User: The target is UPF0254 protein Abm4_0013 from Methanobacteriales.

Target sequence: MIRIATAECFTHGKIGREIHALAQSYEGNFGRDYIKNPKEFGDFDYNDIGLVCGLFIPTIDAVKTVLQVENPPEPKTLIKGIKVYDEEGDKKVSKIMAEAVKNITDSDIAIGTTAGIGRGGICILTDDYSIVTTTDVFSDLRENNSEELYNRQEDGIRKALRILLYLLNNDFKSIEDMDNVSIEKI

Starting minibinder sequence: SLQDEEDLEKLAEIEEVLEELLEEFEENLDNQEVQEEIFERLARDVSDAIDEIKNPQIKQAAKRAQVQYGNTMDALRAAAKAARAAQ

The two are predicted to dock like this:
Amino acid sequence: MIRIATAECFTHGKIGREIHALAQSYEGNFGRDYIKNPKEFGDFDYNDIGLVCGLFIPTIDAVKTVLQVENPPEPKTLIKGIKVYDEEGDKKVSKIMAEAVKNITDSDIAIGTTAGIGRGGICILTDDYSIVTTTDVFSDLRENNSEELYNRQEDGIRKALRILLYLLNNDFKSIEDMDNVSIEKI
Amino acid sequence: SLQDEEDLEKLAEIEEVLEELLEEFEENLDNQEVQEEIFERLARDVSDAIDEIKNPQIKQAAKRAQVQYGNTMDALRAAAKAARAAQ
């Protein structure tokens, strides 16, 4: 069984909920239909996955205390303790969060997400690969514009789940064809 | 006021930088590395300039412009990709 964990900020734990629904063969999803037909991505048997833990970690304090990250990159600013970075920082911290939750949960695949100013950062991490990307929606967490933030969130959830499904089916060509995706062998 | 005049000058300078970034982006629709560098500069350097504005209404206008330009660049990249796929 492939064990999956998530540490999410801007995606609000919704990636973990979708993974859990896939693993448990739930009919419909919990609010949004982000993946209507996972068989379109290949012949993977989703009875072979399980969500170990899905975490919603918006604050810098929780990154330090829950994810046990000693010295996270200094955010540009904080909003009620919520970390705000630029795109370079978001990519770096999404990877740090994925690494931390993978280690704490002893999972096979981990997903980290955070987004401040810009397109955000998403990391999907295995023992062999680190896959880092952004959303395709530019927004600013500091702005009081829930529609713009929701659009970035929804794009990020869909992109992260798409990469996960390609990864489970060993379809690295499809991942490489996506905009703005970096794959690094560990 | 004098402060408001200074802040309006800062907004004008920010808008000029945004136009230059968009022009560079449009010239490089086939170069993902350059596009990513432009997004990094937009998220970092423009934000730093916006933070220097004191008047909250002028600062908000600058933040709105920043986001609008970022989404315009995303839309242009998507359109260019769609056009190449149709060939």

Model: All structures here are models, and the effects on binding are estimated from them without any experimental test.

User: What happens with L42K and D48Y together in the binder?

Model: Predicted binding is far weaker, so the starting design stays. Both positions lie on binder helix 2, where L42 rests against target F138 and D48 forms a salt bridge with target K76. The candidate has no reliable modeled placement, so its new contacts are unknown. Putting a charge beside an aromatic ring and removing an ion pair could each be costly, but their effects cannot be separated.

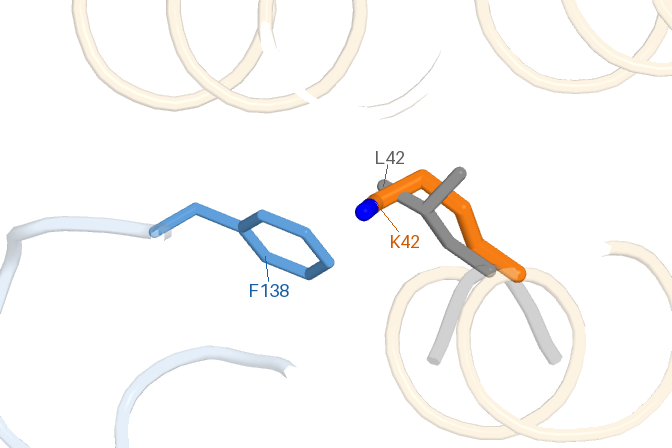
L42K is overlaid on the earlier design's pose near target F138, with the old side chain gray, the new one orange and the target blue. Here and below, any dashes link polar atoms that lie close in one sampled model; the discussion ignores those that don't recur across predictions.

User: How does R64Q fare on binder helix 3?

Model: It ranks lower than the starting design and is dropped. Binder R64 forms a salt bridge with target E148, whereas glutamine only grazes target E143. This acidic patch probably favors a positive side chain over a neutral amide.

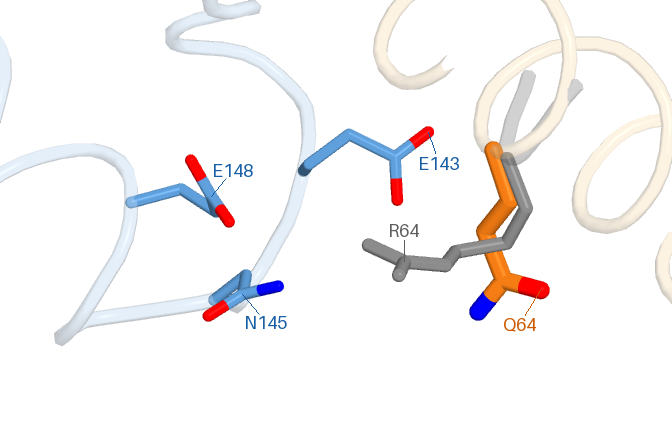
R64Q is shown with target E143, N145 and E148.

User: What about combining Q66Y and D74K on the same helix?

Model: This candidate is expected to be a much weaker binder, and neither replacement is kept. Binder Q66 lies against target F138, while binder D74 touches target D136 and hydrogen bonds to the F138 backbone. With both replaced, the binder cannot be placed with confidence. A disturbed fit around F138 is plausible, though either replacement could be responsible.

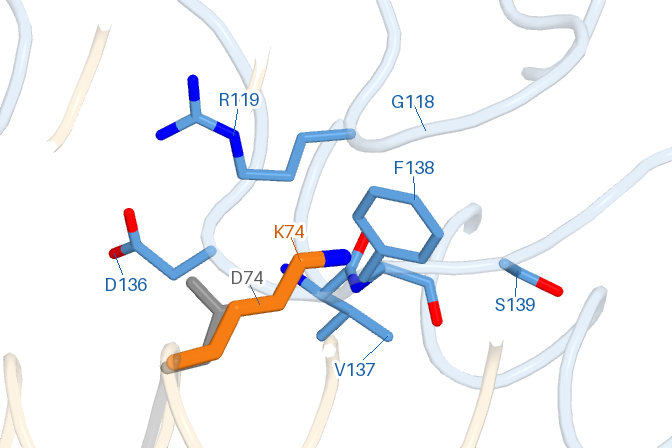
D74K is superimposed on the earlier design's pose among target residues including R119, D136 and F138.

User: And if R64Q is paired with N71Q?

Model: Computed binding goes down, leaving the starting design in place. Binder Q64 again lacks the salt bridge to target E148. Farther along helix 3, Q71 preserves the hydrogen bond that N71 makes to the backbone of target F138 but loses the packing against that residue, and binder D74 gains contact with target V137. Since R64Q ranks lower by itself, the effect of the longer amide at 71 is unclear.

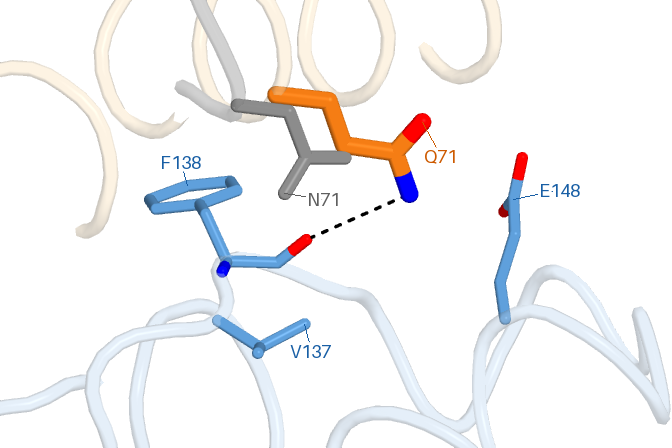
N71Q appears beside target V137, F138 and E148.

User: What does reversing a charge with E40K do?

Model: The replacement is predicted to be harmful and is left out. E40, on binder helix 2, forms a salt bridge with target K91. Lysine settles against target E88 instead, and binder N71 loses its packing with target F138. The new contact apparently does not make up for the pairing with K91.

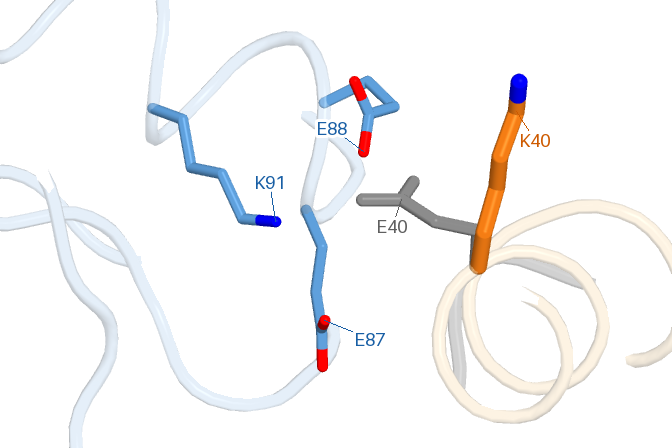
E40K is drawn with target E87, E88 and K91.

User: How do F39D and D48T do together?

Model: They rank far lower, so the starting design remains the best design so far. On binder helix 2, F39 lies against target R119 and F138, and D48 pairs with target K76. No dependable arrangement of the complex emerges for this candidate. Aspartate lacks the ring's broad surface and threonine lacks the negative charge, so either loss may contribute.

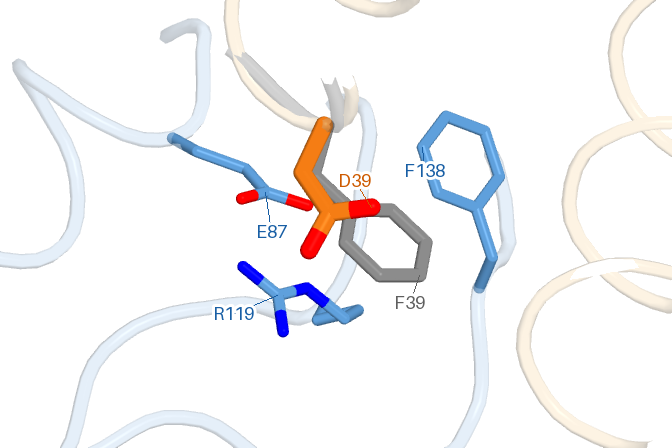
F39D is laid onto the earlier design's pose beside target E87, R119 and F138.

User: What comes of shortening a helix 2 side chain with Q32N?

Model: Predicted binding is stronger, and this becomes the best design so far. Binder Q32 only brushes target D179, N180 and V181, and the shorter asparagine keeps just a glancing contact with N180. These contacts do not explain the gain.

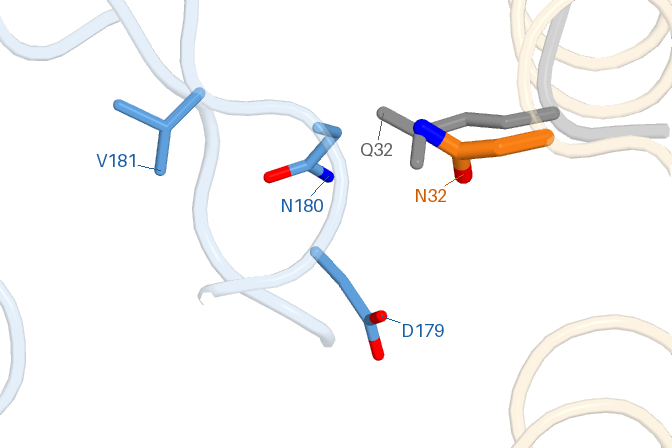
Q32N is shown near target D179, N180 and V181.

User: With N32 carried forward, what is the effect of E36Y?

Model: Computed binding goes down sharply, and E36 is retained. This glutamate on binder helix 2 forms salt bridges with target K91 and R119 and hydrogen bonds to target N180. With tyrosine there, the binder's position is uncertain. A bulky neutral ring probably suits this basic patch poorly.

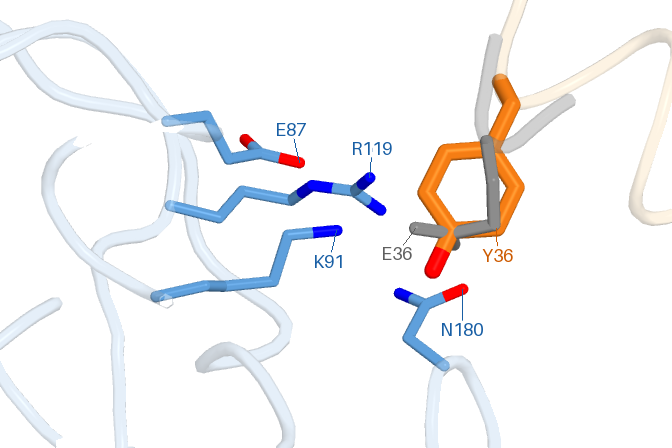
E36Y appears among target E87, K91, R119 and N180.

User: What about D51Q together with D74Y?

Model: The pair is predicted to be very harmful and is set aside. D51 on binder helix 2 forms salt bridges with target K76 and R142, while D74 on helix 3 sits against target D136. The model offers no trustworthy placement for the new side chains. Lost charge at 51, added bulk at 74 or both could account for the result.

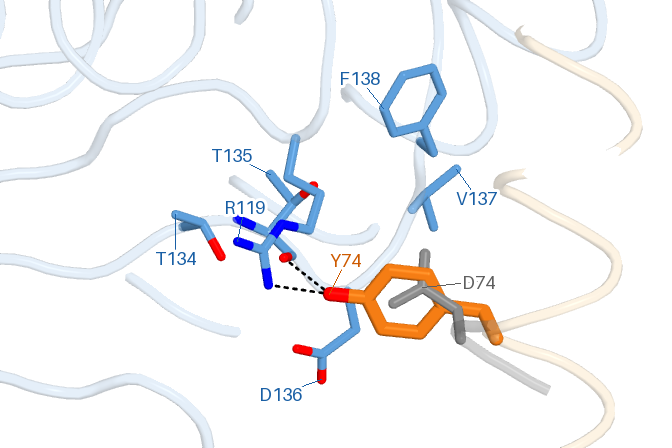
D74Y is drawn with target R119 and the stretch from T134 to F138.

User: How does K63Q on binder helix 3 compare?

Model: It ranks higher and joins N32 in the best design so far. Binder K63 touches target E143, but its positive charge also sits close to target R142. Glutamine makes only faint contact with target D140, R142 and E143. With no substantial new contact, relief of charge repulsion is the likely benefit.

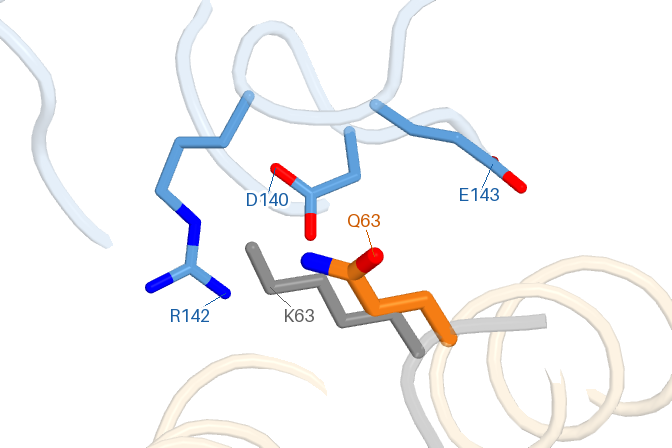
K63Q is shown beside target D140, R142 and E143.

User: What happens when F39Y and Q66M are added?

Model: The candidate is expected to be a stronger binder, and both replacements are carried forward. Binder Y39 preserves the ring's contacts with target R119 and F138. Binder M66 lies against F138, as glutamine does, and also reaches target D140. Methionine's flexible, nonpolar chain may suit the F138 ring better, but neither replacement can be credited alone.

Nearby contacts shift too. Binder S47 gains a hydrogen bond to target R142, and binder R64 gains a backbone hydrogen bond with target E143. Binder D74 trades target D136 for V137, while binder V67 and N71 lose packing with F138.

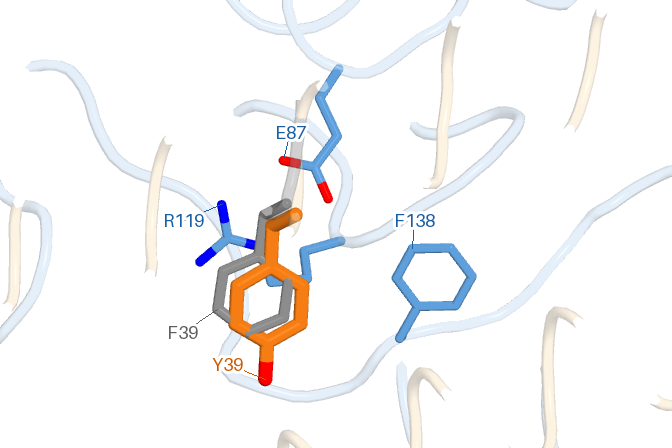
F39Y appears with target E87, R119 and F138.

User: From there, what do M66H and D74K do?

Model: Predicted binding is much weaker, so M66 and D74 stay. Binder H66 still touches target F138 but no longer D140. Binder K74 rests against target D136, giving up the aspartate's packing with V137 and F138 and its hydrogen bond to the F138 backbone. The bonds from binder S47 to target R142 and from binder R64 to target E143 also disappear. Every candidate replacing D74 so far ranks far lower, which suggests it matters, although each carries another replacement.

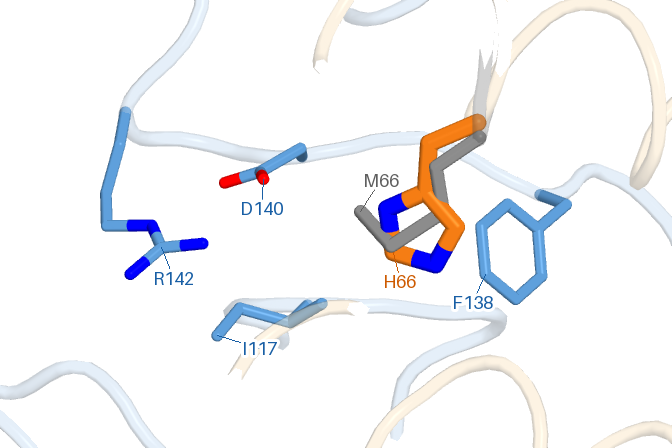
M66H is drawn among target I117, F138, D140 and R142.

User: What is the result of D51I alone?

Model: It ranks below the best design so far and is not adopted. Binder D51 pairs with target K76 and R142, whereas isoleucine merely skims R142. The hydrogen bonds from binder S47 to R142 and from binder R64 to target E143 are lost as well. A carboxylate seems to suit these basic residues better than a branched hydrocarbon, and it may steady the neighboring contacts.

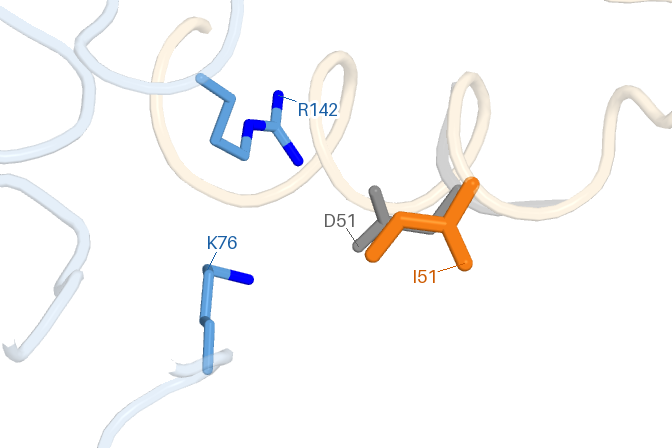
D51I is shown with target K76 and R142.

User: And R64V?

Model: Computed binding goes down, so arginine remains. In the best design so far, binder R64 forms salt bridges with target E143 and E148, plus the backbone hydrogen bond with E143. Valine hardly reaches E143. Elsewhere, binder E40 loses its bridge to target K91 and nears target D86 and E87, while binder E36 also approaches E87. As with glutamine, the missing positive charge at 64 is a likely cause.

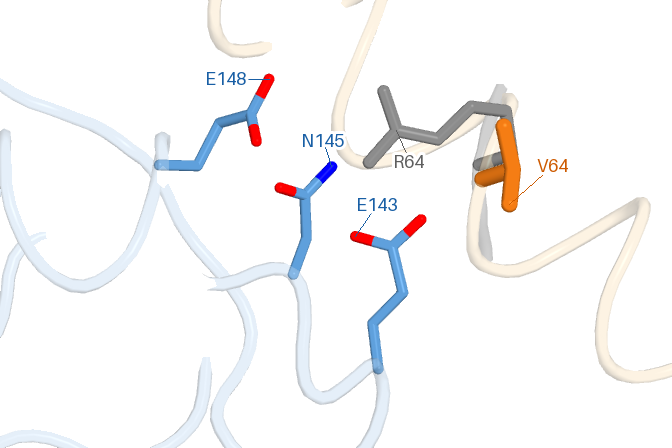
R64V appears next to target E143, N145 and E148.

User: How does the binder respond to N71Y?

Model: This candidate ranks far lower and is discarded. Binder N71 hydrogen bonds to the backbone of target F138, while tyrosine loses that bond and makes only marginal contact. An amide, whether from asparagine or the earlier glutamine, can meet this loop's backbone in a way that the large ring apparently cannot.

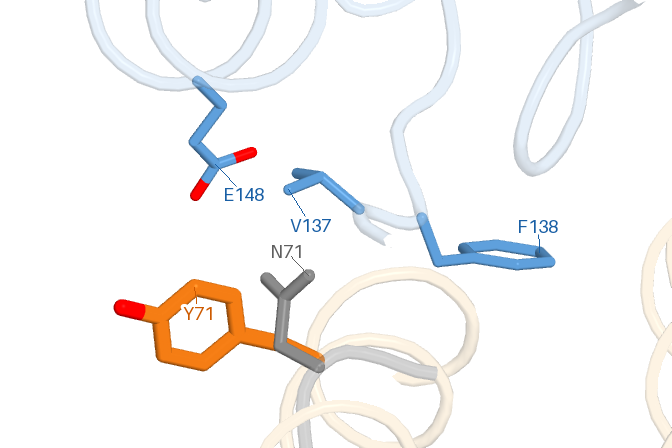
N71Y is drawn near target V137, F138 and E148.

User: What about K81Y, toward the end of binder helix 3?

Model: It is predicted to be very harmful, so K81 is kept. The lysine, which forms a salt bridge with target D179 in the starting design, now only brushes it. Tyrosine gains a hydrogen bond to the backbone of target D177. However, the salt bridges from binder E40 to target K91 and from binder R64 to target E148 vanish. Binder E36 loses packing with target N180, and binder E36 and E40 approach the like charges of target E87 and E88, respectively. These wider changes may outweigh the local gain.

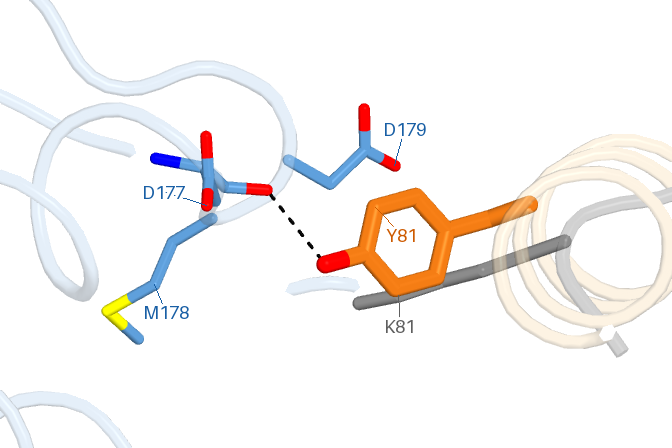
K81Y is shown alongside target D177, M178 and D179.

User: What does Q63S with R64Q give?

Model: The result is expected to be a weaker binder, and neither replacement goes forward. Binder S63 makes a hydrogen bond to target E143, which Q63 only grazes. Binder Q64, though, loses the arginine's salt bridges to target E143 and E148 and its backbone hydrogen bond. The drop fits the other replacements at 64, leaving serine's own effect unresolved.

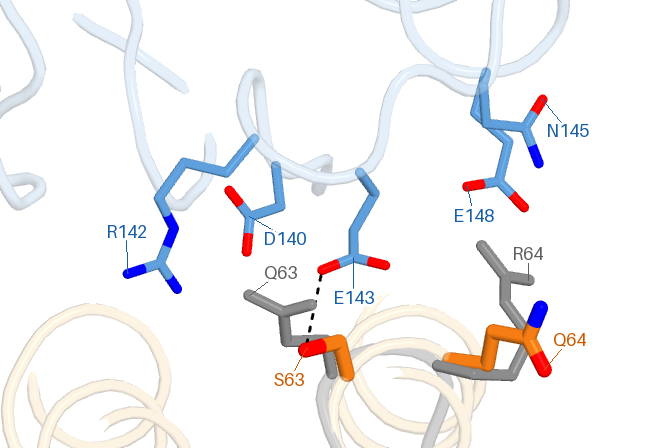
R64Q and Q63S appear with target D140, R142, E143, N145 and E148.

User: How does E36Q fare?

Model: Predicted binding is weaker, and the glutamate stays. Binder Q36 hydrogen bonds to target R119 and N180 but cannot form the salt bridge that E36 makes with R119. A new bridge from binder R77 to target D179 evidently does not compensate. Glutamine is close to glutamate in shape, so the charge itself probably matters. Its remaining hydrogen bonds may explain why the drop is smaller than with tyrosine.

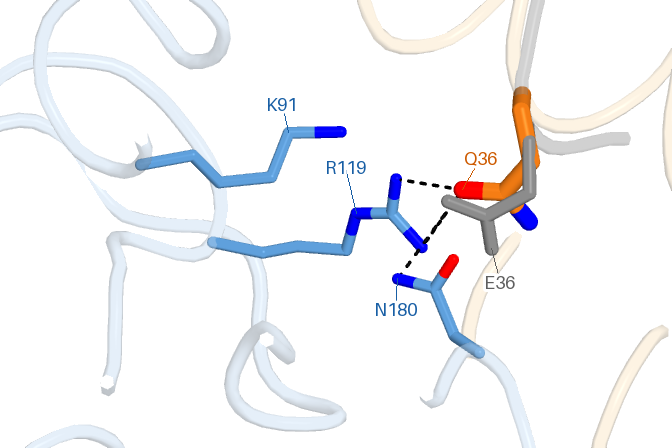
E36Q is drawn with target K91, R119 and N180.

User: Which design is best overall, and what does this target want from a binder?

Model: The best design carries Q32N, F39Y, K63Q and Q66M. Its predicted binding is far stronger than that of the starting design, and its interface is modeled with confidence.

Its sequence is: SLQDEEDLEKLAEIEEVLEELLEEFEENLDNNEVQEEIYERLARDVSDAIDEIKNPQIKQAAQRAMVQYGNTMDALRAAAKAARAAQ

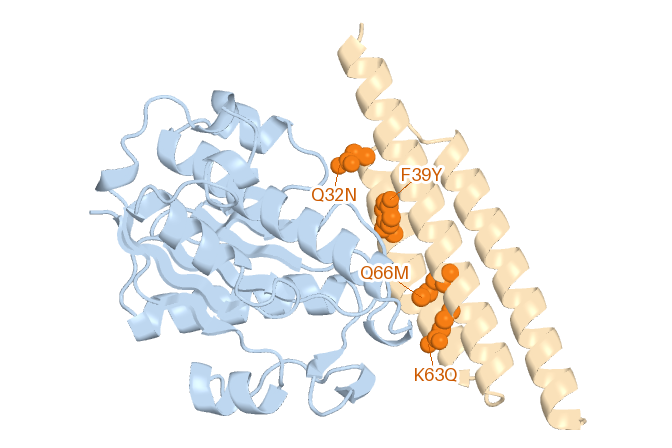
The whole final complex shows the target in pale blue and the binder in pale orange, with side chains that differ from the start as orange spheres.

The predictions favor a largely nonpolar center around target F138, with an aromatic ring at binder position 39, leucine at 42, alanine at 43 and methionine at 66. Y39 and M66 are supported only as a pair. Beside them, binder N71 and D74 offer short polar side chains to the F138 backbone, with the more direct evidence for N71.

Around that center, the predictions favor matched charges. On binder helix 2, acidic E36 meets target R119, E40 meets K91, D48 meets K76, and D51 meets K76 and R142. On helix 3, binder R64 meets target E143 and E148, while neutral glutamine at 63 is preferred to lysine near target R142. Asparagine at 32 and lysine at 81 are also favored, although both make little direct contact.

The models argue against removing or reversing the paired charges, placing tyrosine at 36, 71 or 81, and, less certainly, putting charges at 39 or 42 or large side chains at 74. In these candidates, a new hydrogen bond does not restore predicted binding when salt bridges are lost along the way.